The difficulty with this site on a DivIVA domain-containing protein from Actinomycetota is its acidity. Its helices present several carboxylates, flanked by loops with exposed backbone and a few hydrophobic side chains. Covering those polar groups strips away their water, so a binder, here an antibody Fv, has to offer something in return. No binding was measured: every structure and outcome below comes from a prediction model.

Target: MRFRKVGALGRGYDVGQVDAFIARALGGGVSSAEIRSVGFDLRLGGYQVSAVDAALDRLEDDALNGEREGDRRGLGERGFVRDVTAQAQVLRARLARPHGDRFARGSMWERAYDVEQVDLLCDDIAEYFDGGTALSPDDLRGAVFATRRGSRGYSERAVDRFVDRVVAVMGRVS

Starting Fv: VH: EVQLQESGPSLVKPSQTLSLTCSVTGDSIANKYWSWIRKFPGNKLEYMGYIRSDGDAYYHPSLKSRISITRDTSKNQHYLQLSSVTTEDTATYYCANFNGRYWGEGTLVTVSA VL: DIVLTQSPATLSVTPGDSVSLSCRASQSVNKNLHWYQQKSHESPRLLIKYASTSASGIPSRFSGSGSGTDFTLSINSVETEDFGMYFCQQYNSKPYTFGGGTKLEIK

Numbering is sequential along each chain, with no antibody scheme. Binder residues are labelled VH or VL, and unlabelled residues are the target's. Each step modifies the parent, meaning the best design so far.

## Step 1: VL K49N + VL Y91D

VL K49, a framework residue, forms salt bridges with D124 and E127. VL Y91 in CDR-L3 lies against Q117 and L120, and its backbone hydrogen-bonds to Q117. Versus the parent, the variant is predicted to bind far worse and is dropped.

The model cannot place it with confidence. Removing a positive charge and adding a negative one plausibly clashes with this acidic surface, though either substitution could be responsible.

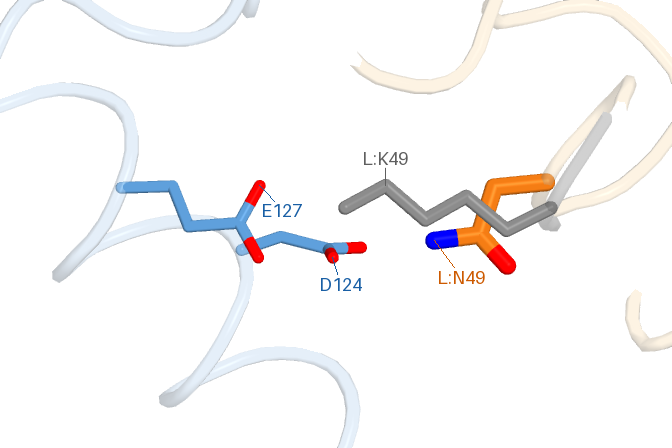
VL K49N near D124 and E127, with the variant overlaid on the parent's pose, the old side chain gray, the new one orange and target residues blue. Only one of the repeated predictions is pictured each time, with dashes for its possible hydrogen bonds; some don't hold up in repeat predictions, and the text doesn't count them.

## Step 2: VH S53T

VH S53 in CDR-H2 hydrogen-bonds to the backbone of H99. With threonine there, the predicted outcome for binding is an improvement, and this becomes the parent.

The hydrogen bond survives, and the residue now also packs against H99. The extra methyl probably adds contact while leaving the hydroxyl available.

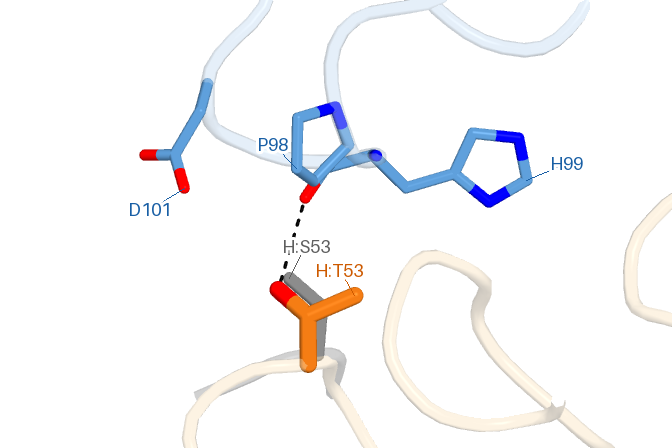
VH S53T with P98, H99 and D101.

## Step 3: VH N31R + VL T53I

VH N31 in CDR-H1 rests on P98 and shares a backbone hydrogen bond with H99. VL T53 in CDR-L2 only grazes T133, L135 and D139. The variant's modelled grip is tighter than before, and both substitutions carry forward.

VH R31 keeps the old contacts and reaches the backbone of A96, while VL I53 packs against D124, L135 and D139. Elsewhere, VH N99 gains a hydrogen bond to D123. Longer reach and better filling may both help, but their shares cannot be separated.

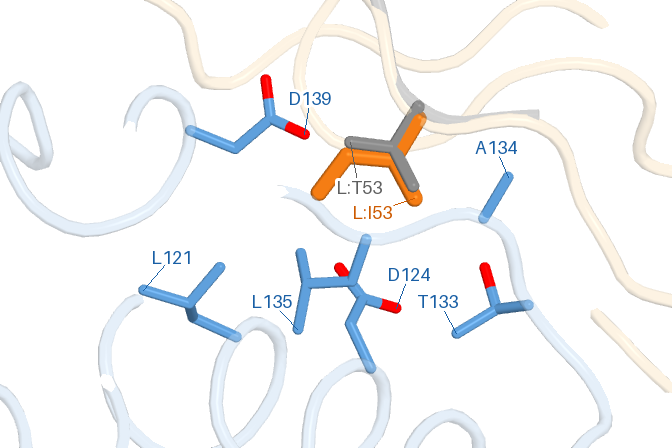
VL T53I with L121, D124, T133, L135 and D139.

## Step 4: VL Y91K

This time the tyrosine against Q117 and L120 is replaced on its own. Per the model, VL Y91K probably impairs recognition severely, so the parent stays.

Lysine makes only glancing contact with either residue, and VL N32 loses its hold on Q117. Even on an acidic target, a flexible cation seems a poor replacement for a ring lying against leucine.

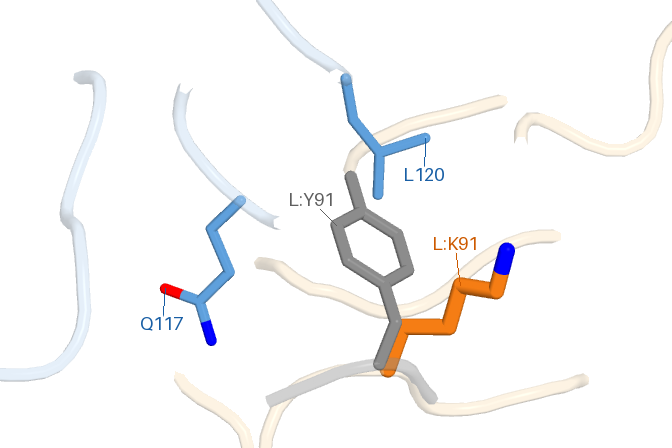
VL Y91K with Q117 and L120.

## Step 5: VL Y50D + VL Y91F

VL Y50 in CDR-L2 packs against L121 and A143 and hydrogen-bonds to the backbone of V144, while VL Y91 covers Q117 and L120. The short version: likely much worse binding, and neither substitution is kept.

The pose shifts, neither new residue holds a stable contact, and the salt bridge from VH R101 to E127 disappears. Trading a ring for a carboxylate near target acids is the obvious suspect, but the missing hydroxyl at VL 91 could matter too.

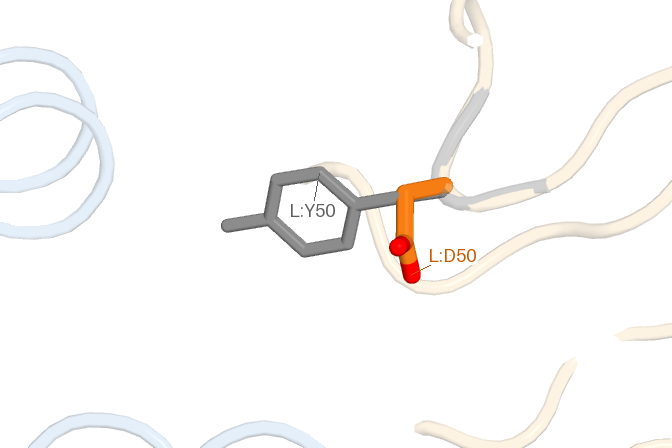
VL Y50D, with the parent overlaid on the new pose and no target residue near enough to draw.

## Step 6: VL S54T + VL Y91A

The backbone of VL S54 in CDR-L2 hydrogen-bonds to T133, and VL Y91 has its Q117 and L120 contacts. The pair is predicted to bind far worse than the parent and is discarded.

VL T54 only brushes T133. VL A91 keeps the backbone bond to Q117 but none of the packing, and VL Y50 moves from A143 and V144 toward L120. The missing ring probably leaves a gap, although VL S54T may share the blame.

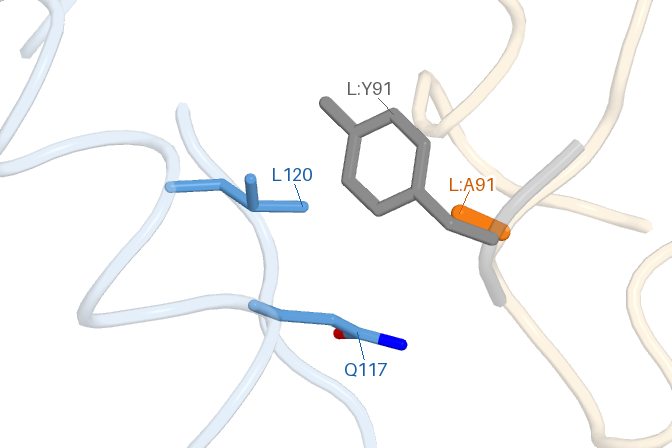
VL Y91A with Q117 and L120.

## Step 7: VH K32H + VH F98Y

VH K32 in CDR-H1 leans on H99, and VH F98 in CDR-H3 sits against E116 and L120. The computed outcome for binding is a steep decline, leaving the parent in place.

Both new residues keep those contacts, and the visible loss is VH R31's packing on P98, which hardly explains the size of the drop. Lost charge or a poorly accommodated hydroxyl are possibilities.

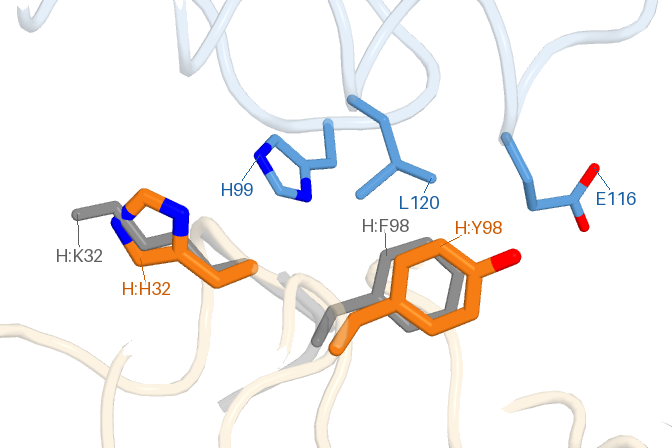
VH F98Y and VH K32H with H99, E116 and L120.

## Step 8: VH R31L

VH R31 touches P98 and bonds to the backbones of A96 and H99. With leucine, the predicted grip is much looser than before, and arginine stays.

The P98 and H99 contacts remain, but the A96 bond goes. Farther away, VH N99 releases D123 and VL Y50 leaves A143 and V144. A branched hydrophobe may suit this position less than a polar side chain does.

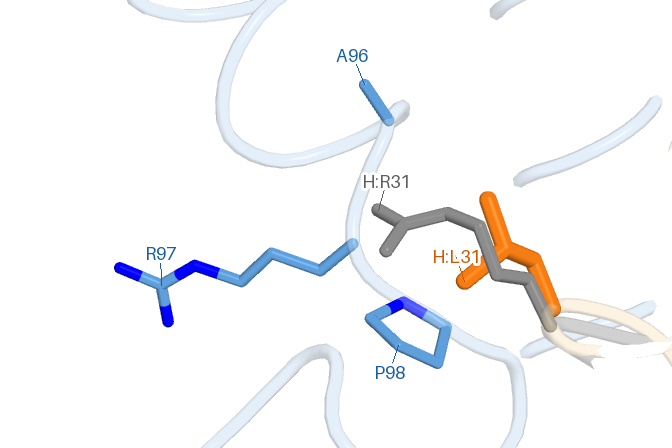
VH R31L with A96, R97 and P98.

## Step 9: VH R31K + VL N32L

The same arginine, with its bond to A96, changes alongside VL N32 in CDR-L1, which packs against and hydrogen-bonds to Q117. Per the model, the pair probably leaves recognition intact, and the parent is retained.

VH K31 holds P98 and H99 but misses A96, and VL L32 keeps only the packing on Q117. Neither lost bond looks essential. Since lysine and leucine both lose A96, charge or polarity at VH 31 probably explains step 8 better than that bond does.

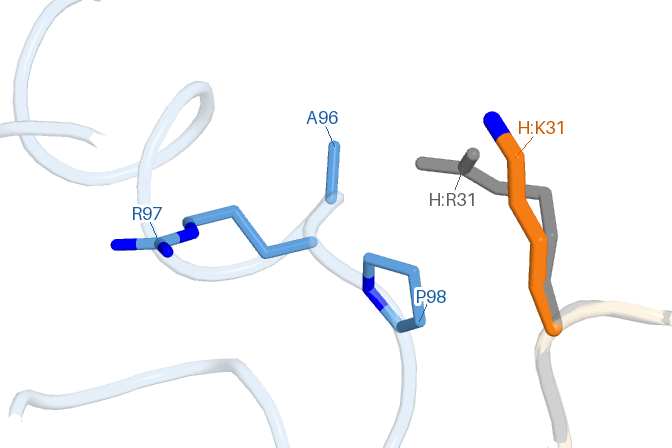
VH R31K with A96, R97 and P98.

## Step 10: VH Y33A + VL N92G

VH Y33 in CDR-H1 packs against H99 and E116, with a backbone bond to H99. VL N92 in CDR-L3 bonds to Q117 through its backbone. In short, binding is likely worse, and the variant is set aside.

Both backbone bonds persist, but the ring's packing vanishes. That is the likelier cost, though glycine could also loosen CDR-L3.

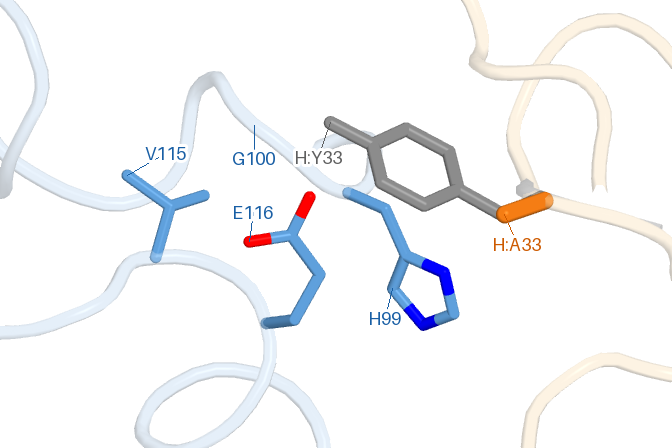
VH Y33A with H99, G100, V115 and E116.

## Step 11: VL Y50F

VL Y50 contacts L121, A143 and the backbone of V144. The phenylalanine variant is expected to bind about as well as the parent, which stays.

The hydrogen bond to V144 is gone, and the ring now lies against A143 and F145. The hydroxyl therefore appears dispensable when the ring remains.

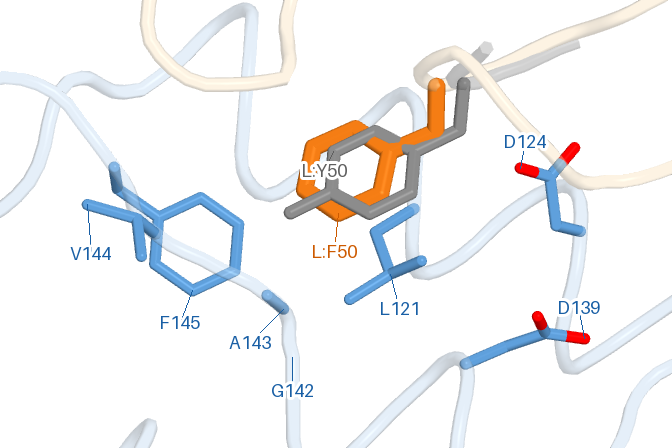
VL Y50F with L121, A143, V144 and F145.

## Step 12: VH R31K + VH T53S

VH R31 reaches A96 as well as P98 and H99, while VH T53 both bonds to and packs against H99. The predicted outcome for binding is a decline, so neither substitution is adopted.

Lysine again misses A96, serine loses the packing on H99, and the VH N99 bond to D123 disappears. Read with steps 2 and 9, this points mainly to the missing methyl.

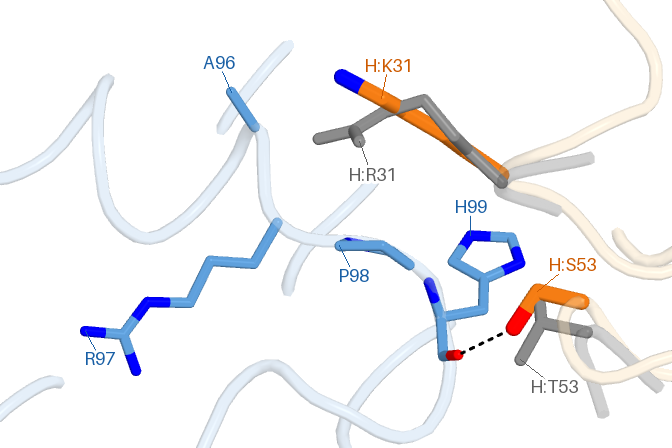
VH R31K and VH T53S with A96, R97, P98 and H99.

## Step 13: VH R52H

VH R52 in CDR-H2 makes a salt bridge with E116 in the starting model but only skims it in the current parent. The histidine variant's modelled grip is looser than before, and it is dropped.

Histidine also only skims E116, so the contacts do not explain the result. Being mostly neutral, it may give up a longer-range attraction to the carboxylate.

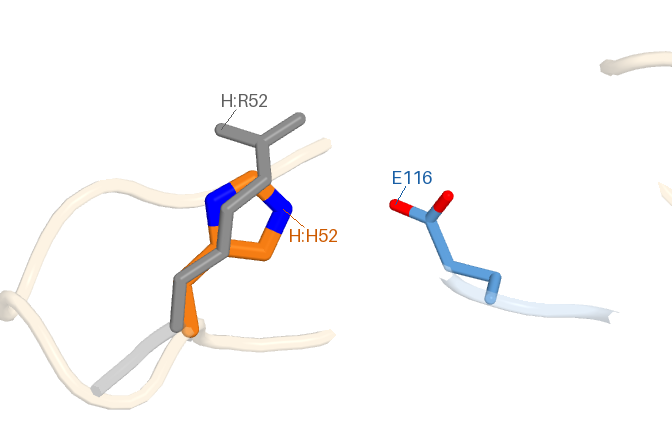
VH R52H with E116.

## Step 14: VH Y50Q + VL N92M

VH Y50 in CDR-H2 packs against and hydrogen-bonds to E116, and VL N92 has its backbone bond to Q117. Per the model, the pair probably enhances recognition, and it becomes the parent.

VH Q50 keeps a hydrogen bond to E116, and VL Y96 gains one. VL M92 retains the Q117 bond, adds a backbone bond to R148 and packs against A146. VH F98 picks up H99 and D119, while the bonds to D123 and T133 are lost. More room around E116 and methionine's nonpolar reach could each contribute.

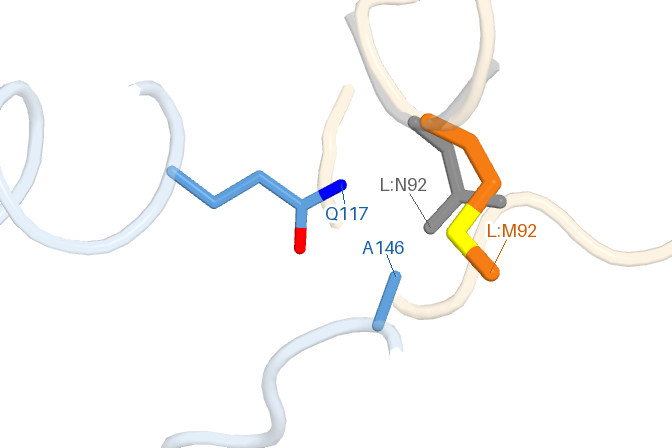
VL N92M with Q117 and A146.

## Step 15: VL N32Q + VL S93Y

VL N32 packs against and bonds to Q117, while VL S93 in CDR-L3 makes marginal contact with R148. The short version: likely no change in binding, so the parent stands.

VL Q32 keeps Q117 and reaches the backbone of V144. VL Y93 finds no stable partner, and VL M92 loses its bond to R148. The gains and losses may simply cancel.

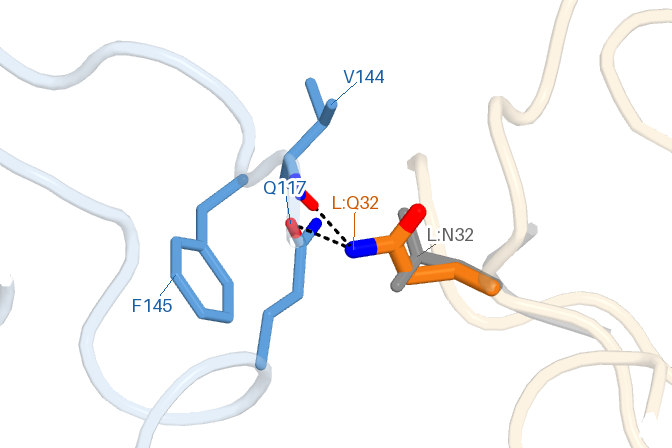
VL N32Q with Q117, V144 and F145.

## The resulting design

The best design comes from step 14 and carries VH N31R + VH Y50Q + VH S53T + VL T53I + VL N92M. It is predicted to bind far better than the start, with a confidently modelled interface.

Final Fv: VH: EVQLQESGPSLVKPSQTLSLTCSVTGDSIARKYWSWIRKFPGNKLEYMGQIRTDGDAYYHPSLKSRISITRDTSKNQHYLQLSSVTTEDTATYYCANFNGRYWGEGTLVTVSA VL: DIVLTQSPATLSVTPGDSVSLSCRASQSVNKNLHWYQQKSHESPRLLIKYASISASGIPSRFSGSGSGTDFTLSINSVETEDFGMYFCQQYMSKPYTFGGGTKLEIK

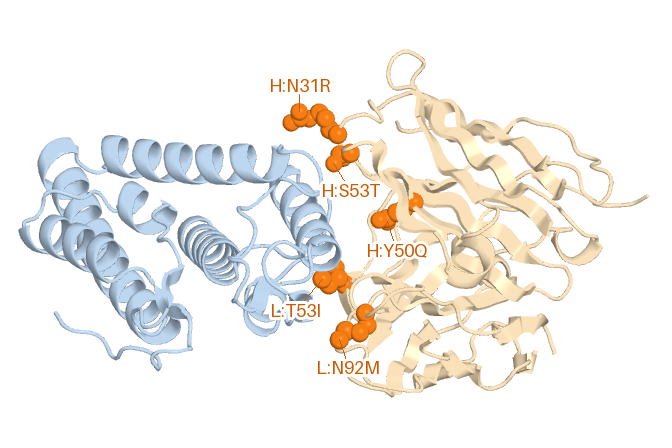
The whole final complex, with the target pale blue, the binder pale orange and side chains that differ from the start as orange spheres.

The predictions favor a ring-lined center around E116, Q117 and L120, built from VL Y91, VH F98 and VH Y33. Every variant replacing one of these fares worse, although only VL Y91K tests one alone. At VL 50, tyrosine and phenylalanine both serve.

Around that center, the best model pairs acids with cations: VH R52 and VL K94 at E116, VL K49 at D124 and E127, and VH R101 at E127. The A96 to H99 loop favors arginine, or possibly lysine, at VH 31 and threonine at VH 53. Nonpolar side chains at VL 53 and VL 92 and glutamine at VH 50 belong to improved pairs, without individual credit.

The predictions argue against leucine at VH 31, histidine at VH 52 and lysine at VL 91, and less directly against adding carboxylates or removing rings near this acidic face.